# Designing a minibinder for a nuclear pore complex subunit

The target was a nuclear pore complex subunit from Bacteroidota.

Target sequence: MVYPEKYIKEISKRTPWIILEPGKLFIMGRSIPENPGDFYRPLQAWITDYTQKYRGSTKIILGFEYINTASMKWIYTILREMSQVKEFARDATITWYYEEGDEDMKDLGLILKSLVVSTFTMIEVEEMDKGRYEMVLAARK

Starting binder: MSADEKFSILKPFYKILRKRKKRKGLSEEKFSKLINRLLDTFFKLVYDNDDDDEIVEKLMEFIAKIQ

All structures and binding changes here were computed by a model, not measured.

## 1. K15F + F42Y + Y47E

The modelled interface improved over the start, making this candidate the reference. On the binder, Lys15 and Tyr47 had lacked steady partners; now Phe15 rested against target Asp107, and Glu47 formed a salt bridge with target Lys73. Tyr42 only grazed target Thr69, where Phe42 had packed. The added packing and charge pairing probably outweighed that loss.

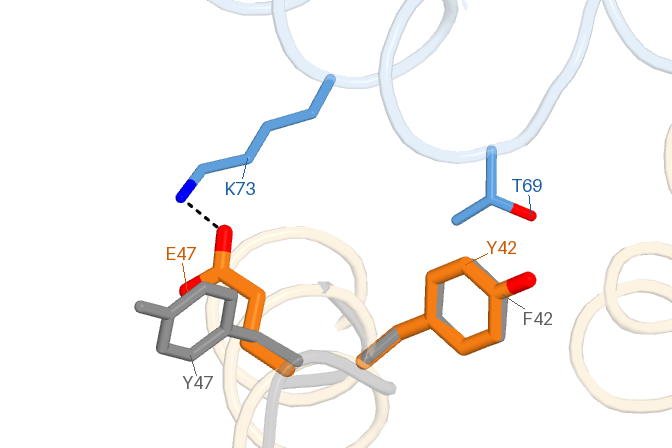
F42Y + Y47E near target Thr69 and Lys73, with old side chains gray, new ones orange and target residues blue. Dashes in these pictures mark polar contacts in a single prediction; a bond that most other predictions lack is treated as absent in the text.

## 2. L10M + K11N + Y14F + E47Y

These replacements were predicted to weaken binding greatly, and no reliable pose emerged. In the reference, binder Lys11 paired with target Asp104 and Asp107, and binder Glu47 with target Lys73. Neutral side chains cannot form those salt bridges, a likely cost.

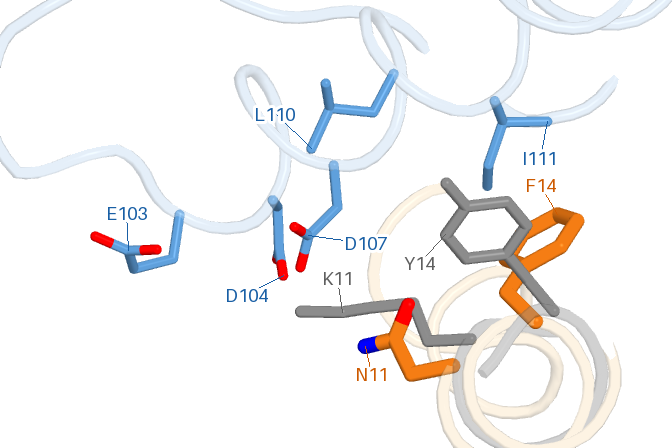
K11N + Y14F overlaid on the reference pose, near target Asp104, Asp107 and Ile111.

## 3. K11E + Y14G + I35V + V46I

The modelled interaction got much weaker, leaving the binder's placement uncertain. K11E would put a negative charge beside two target aspartates, inviting repulsion. Y14G removed a ring that had covered target Ile111, and glycine may also have loosened the binder's first helix.

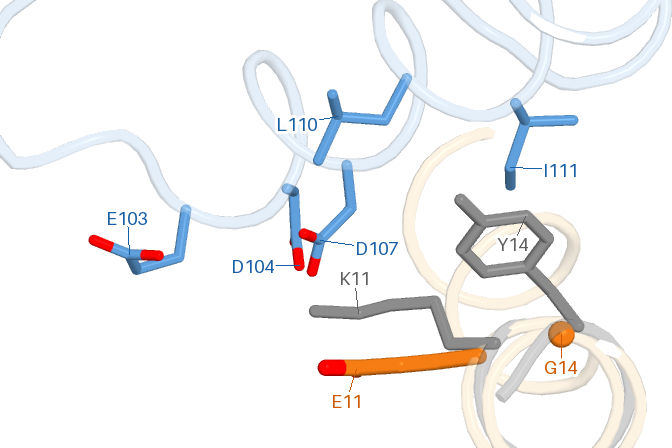
K11E + Y14G overlaid on the reference pose, near target Asp104, Asp107 and Ile111.

## 4. F7L + F31I + F43Q

This candidate was expected to be a far weaker binder and could not be placed confidently. Binder Phe7 had nestled among target Met72, Asp104, Asp107, Leu108 and Ile111, and binder Phe43 against target Thr69, Met72, Lys73 and Tyr76. Smaller leucine and polar glutamine probably covered these surfaces poorly.

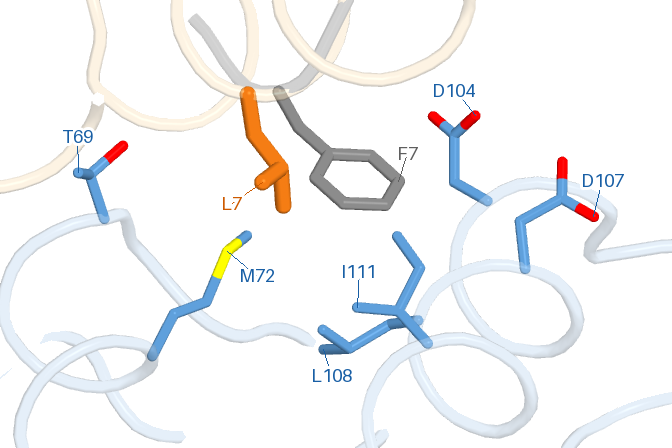
F7L overlaid on the reference pose, near target Met72, Leu108 and Ile111.

## 5. S2N + A3E + N36S + E47F

Predicted binding was essentially unchanged, so the reference stayed. The binder lost Ser2's hydrogen bonds to target Ile67 and Asp102, Ala3's packing and some of Asn36's contacts. Its Phe47 gave up the salt bridge but lay across target Thr69, Ala70 and Lys73, perhaps compensating.

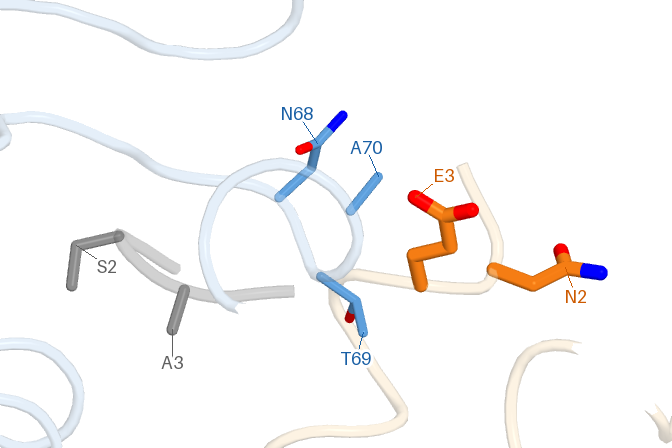
S2N + A3E near target Asn68, Thr69 and Ala70, with the old binder overlaid on the new pose.

## 6. D4G + L39A + F43H

The modelled interface deteriorated sharply, with no dependable pose. Binder Leu39 had spanned target Tyr76, Ile111 and Leu115, a long reach for alanine. Together with the more polar histidine at 43, this plausibly eroded the second helix's hydrophobic face.

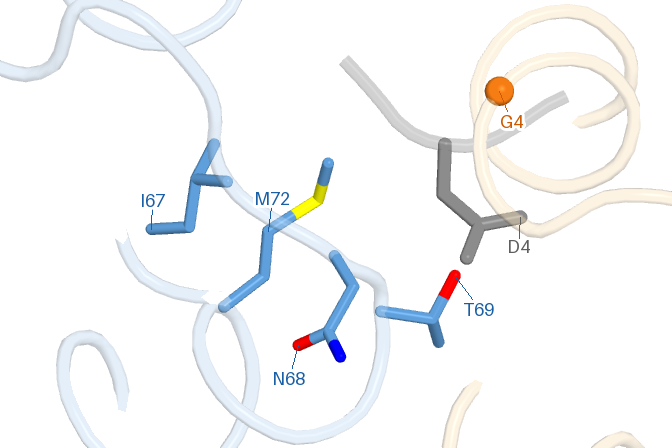
D4G overlaid on the reference pose, near target Ile67, Asn68 and Thr69.

## 7. A3W + D4E + F7Q + K11S

This set was predicted to diminish binding severely. Binder Trp3 reached target Ile67, Asn68, Met72 and Leu108, but binder Gln7 contacted only target Asp104. The binder's Ser11 offered a hydrogen bond instead of salt bridges, and its positions 2 and 4 lost their hydrogen bonds. The new ring apparently could not offset so much.

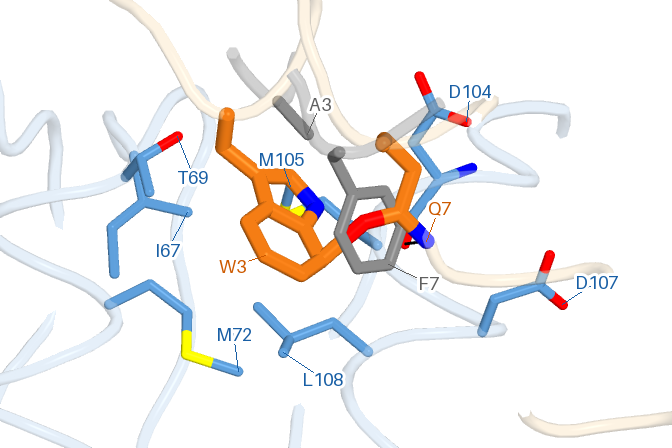
A3W + F7Q near target Ile67, Met72, Asp104 and Leu108.

## 8. A3V + Y14F + R20F + Q67S

The modelled interaction got stronger, and all four replacements entered the reference. Binder Val3 extended alanine's contact with target Asp104 to Ile67 and Met105. Binder Phe14, lacking tyrosine's hydroxyl, met target Leu110 as well as Ile111. Broader hydrophobic packing was the likeliest explanation, since binder positions 20 and 67 made no lasting contact.

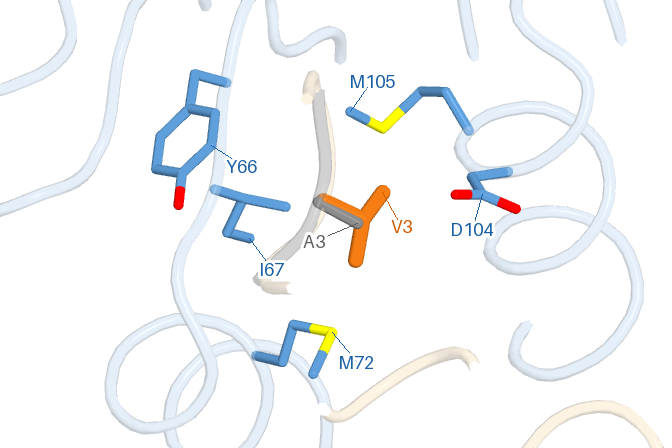
A3V near target Ile67, Asp104 and Met105.

## 9. M1L + F14V + L39E + F43Y

A much weaker binder was expected, and its pose was unresolved. L39E would bury a charge against target Tyr76, Ile111 and Leu115, which is usually costly. F14V also shortened the binder's reach toward target Leu110.

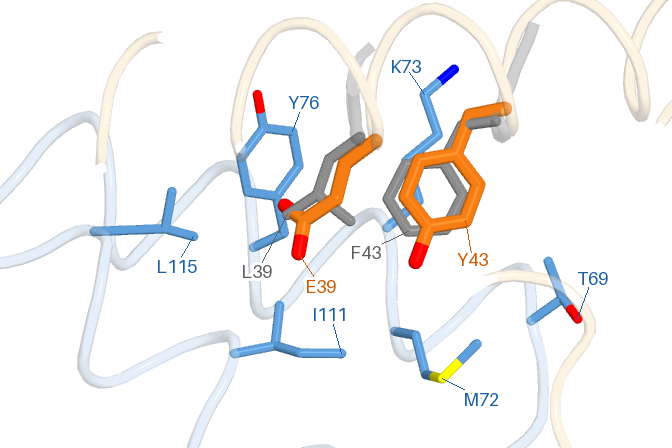
L39E + F43Y overlaid on the reference pose, near target Met72, Tyr76 and Ile111.

## 10. V3T + F14D + F15K + N36T

Here the modelled interface deteriorated greatly. On the binder, Thr3 made only glancing contacts, Asp14 lost target Leu110, and Lys15 left target Asp107. Polar groups probably suited these packing sites poorly, despite new hydrogen bonds from binder Arg18.

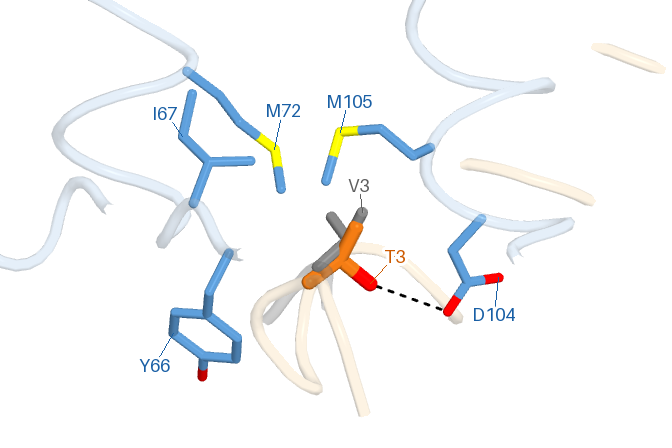
V3T near target Ile67, Asp104 and Met105.

## 11. K6R + L10M + F31Y + S32Q

The combination was predicted to weaken binding substantially. Binder Met10 lost leucine's contact with target Ile111, and binder Tyr31 no longer rested on target Ser114. The binder's unchanged Val3 and Phe7 also shed contacts, suggesting that the disturbance spread.

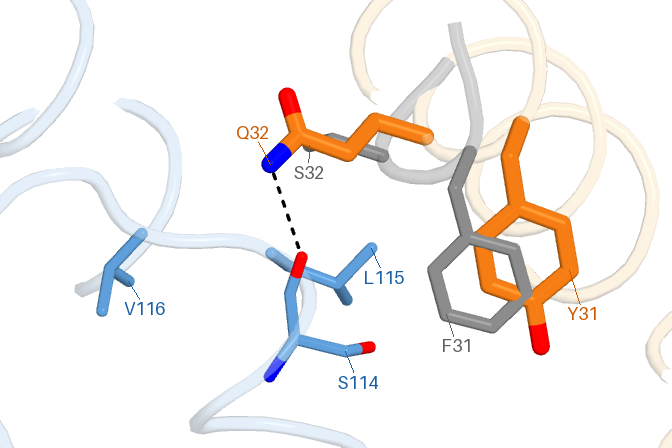
F31Y + S32Q near target Ser114, Leu115 and Val116.

## 12. F15R + D40F + Y42F

The modelled interaction got weaker. Binder Asp40 had hydrogen-bonded to target Tyr76 and paired with target Arg80; phenylalanine, unable to do either, merely brushed them. Binder Arg15 also lost the packing against target Asp107. Either loss could have contributed.

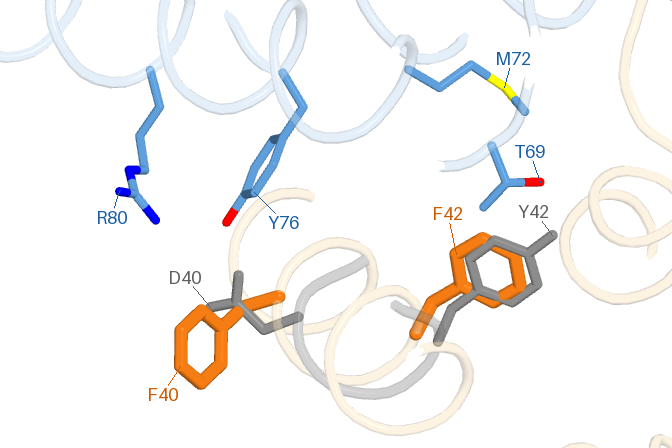
D40F + Y42F near target Thr69, Tyr76 and Arg80.

## 13. V3K + Y42N + F43W

These replacements were predicted to diminish binding steeply and gave no trustworthy pose. V3K brought a long, charged chain to a site where compact valine had fitted. Binder Trp43 may have been too bulky to sit as phenylalanine had beside target Thr69.

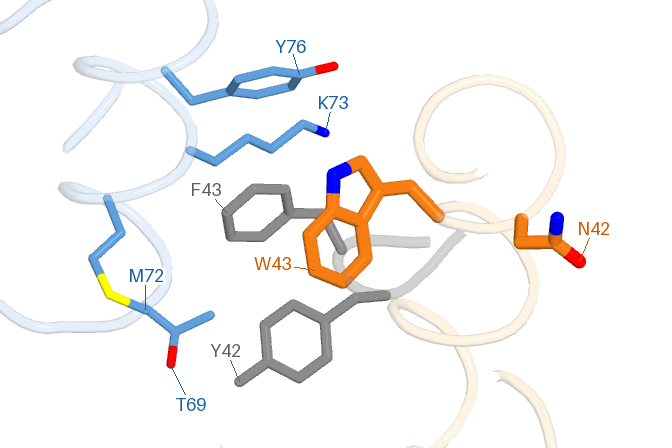
Y42N + F43W overlaid on the reference pose, near target Thr69, Met72 and Tyr76.

## 14. F13Y + F14Y + F15K + E47F

This candidate was expected to be a weaker binder. Restoring binder Tyr14 and Lys15 forfeited their positions' contacts with target Leu110 and Asp107, which probably mattered. Binder Phe47 again traded the salt bridge for wider packing.

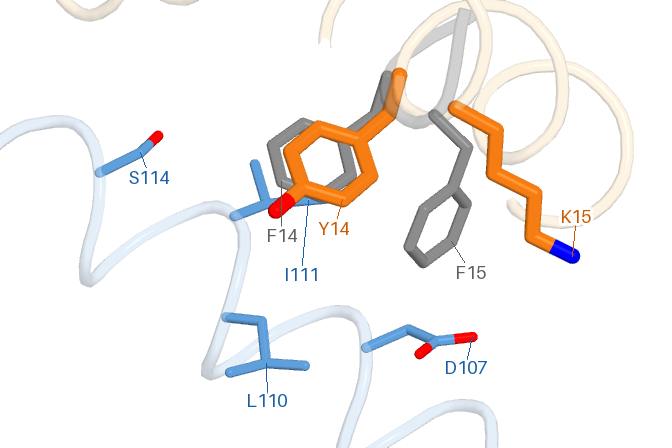
F14Y + F15K near target Asp107, Leu110 and Ile111.

## 15. D4G + S32A + M60E + I66V

This set was predicted to boost binding, and the candidate became the reference. Binder Gly4 kept the backbone hydrogen bond to target Ile67 but lost packing against target Asn68 and Thr69. Binder Ala32 gave up hydrogen bonds to the backbone of target Ser114 and Leu115, while binder positions 60 and 66, in the third helix, had no steady partners. The contacts did not explain the gain.

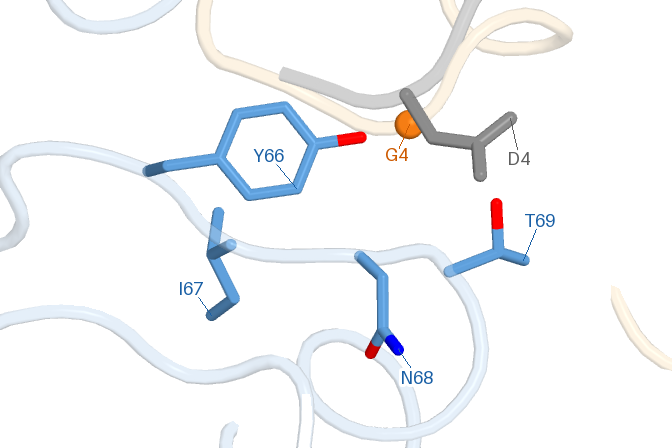
D4G near target Ile67, Asn68 and Thr69.

## 16. F14H + D40V + F43W

The modelled interface deteriorated badly, and the pose shifted. Binder His14 left target Leu110 and Ile111 for Asp104 and Asp107. The binder's Val40 lost the salt bridge to target Arg80, and its Trp43 lost target Thr69. New polar contacts apparently could not replace the earlier fit.

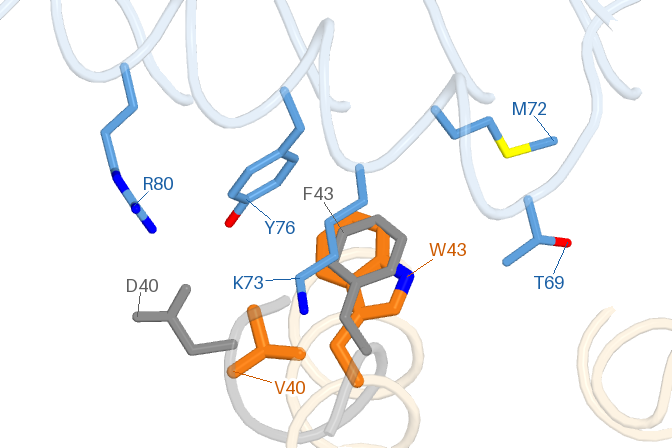
D40V + F43W near target Thr69, Tyr76 and Arg80.

## 17. G4E + L10V + F15L + A32G

The modelled interaction got far weaker, even though binder Glu4 gained hydrogen bonds to target Thr69. Binder Leu15 no longer reached target Asp107, and binder Val10 lost a faint contact with target Ile111. Valine and glycine also favor helices less than the residues they replaced, a possible further cost.

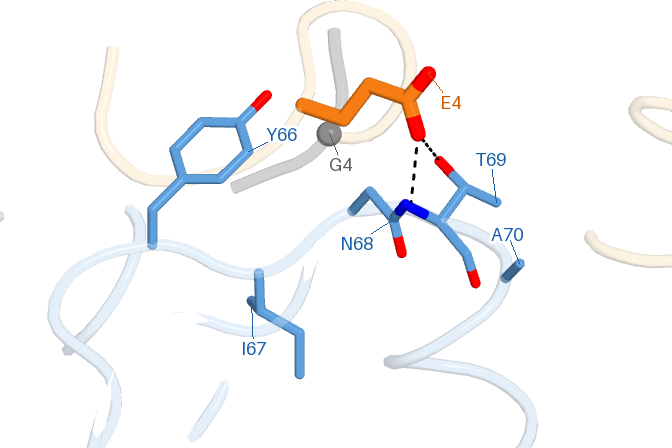
G4E near target Ile67, Asn68 and Thr69.

## 18. L10Y + K11Y + F14M + N36D

A far weaker binder was expected, with no convincing placement. K11Y removed the charge facing the target's aspartates, and F14M removed a packing ring. Binder Asn36 had hydrogen-bonded to target Tyr76 beside Leu115, where a charged aspartate may have been harder to bury.

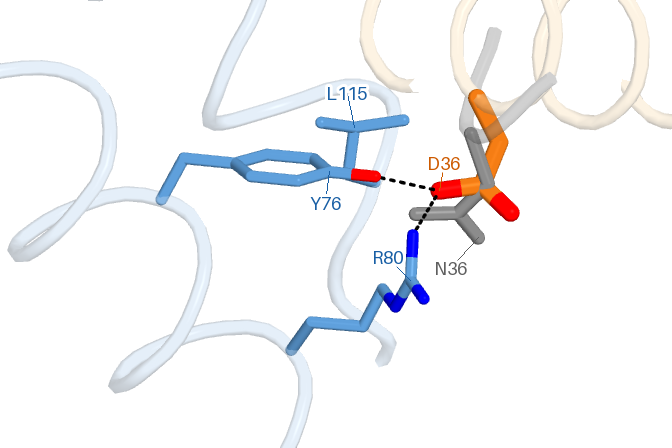
N36D near target Tyr76, Arg80 and Leu115.

## 19. S2T + G4K + L10Y + F31Y

These replacements were predicted to weaken binding drastically, and the pose was uncertain. Binder Leu10 had only skimmed target Ile111, so tyrosine may have crowded the site or disturbed the binder's own packing. F31Y may again have cost the contact with target Ser114.

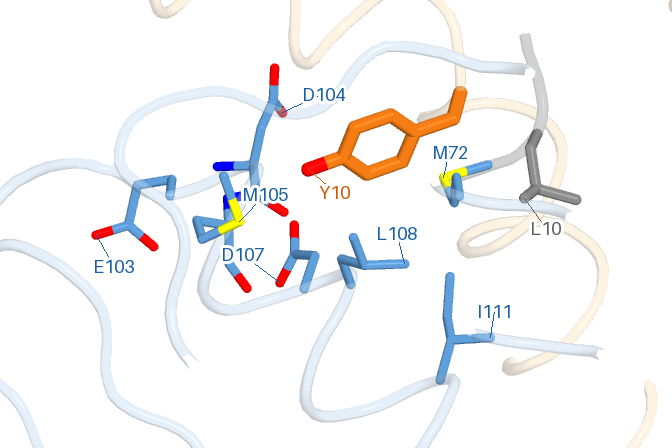
L10Y overlaid on the reference pose, near target Met72, Leu108 and Ile111.

## What the predictions favored

Candidate 15 was the best overall and was expected to be a much stronger binder than the start. It combined the replacements from candidates 1, 8 and 15.

Final binder: MSVGEKFSILKPFFFILRKFKKRKGLSEEKFAKLINRLLDTYFKLVEDNDDDDEIVEKLEEFIAKVS

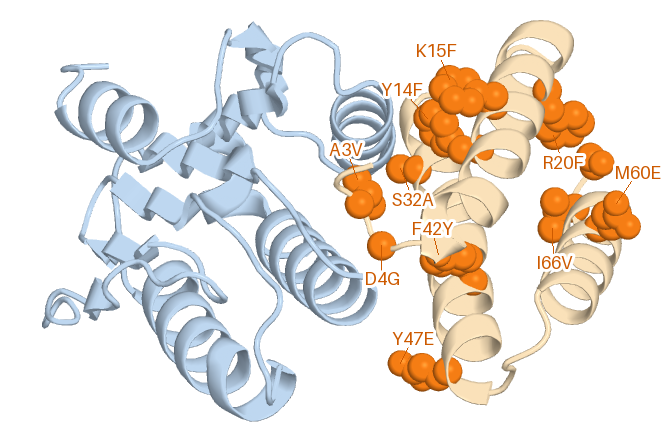
The final complex, with the target pale blue, the binder pale orange and side chains that differ from the start as orange spheres.

Because replacements always came in groups, preferences at single positions remain inferences. The predictions favored a hydrophobic center, with binder Phe7, Phe14, Leu39 and Phe43 covering target Met72, Tyr76, Leu108, Leu110 and Ile111. Binder Phe15, Phe31 and Ile35 extended this packing to target Asp107, Ser114 and Leu115.

Around that center, they favored complementary charges: binder Lys11 facing target Asp104 and Asp107, binder Asp40 facing target Arg80 and, less decisively, binder Glu47 facing target Lys73. Binder Asn36 supplied a neutral hydrogen-bonding partner for target Tyr76. Near the binder's N-terminus, small residues suited target Ile67, with Ser2 and Gly4 bonding to its backbone and Val3 packing against it.

The predictions disfavored sets that made the central side chains smaller or more polar, enlarged binder positions 10, 31 or 43, or removed the charge at 11 or 40. Extra contacts elsewhere did not make up for those changes.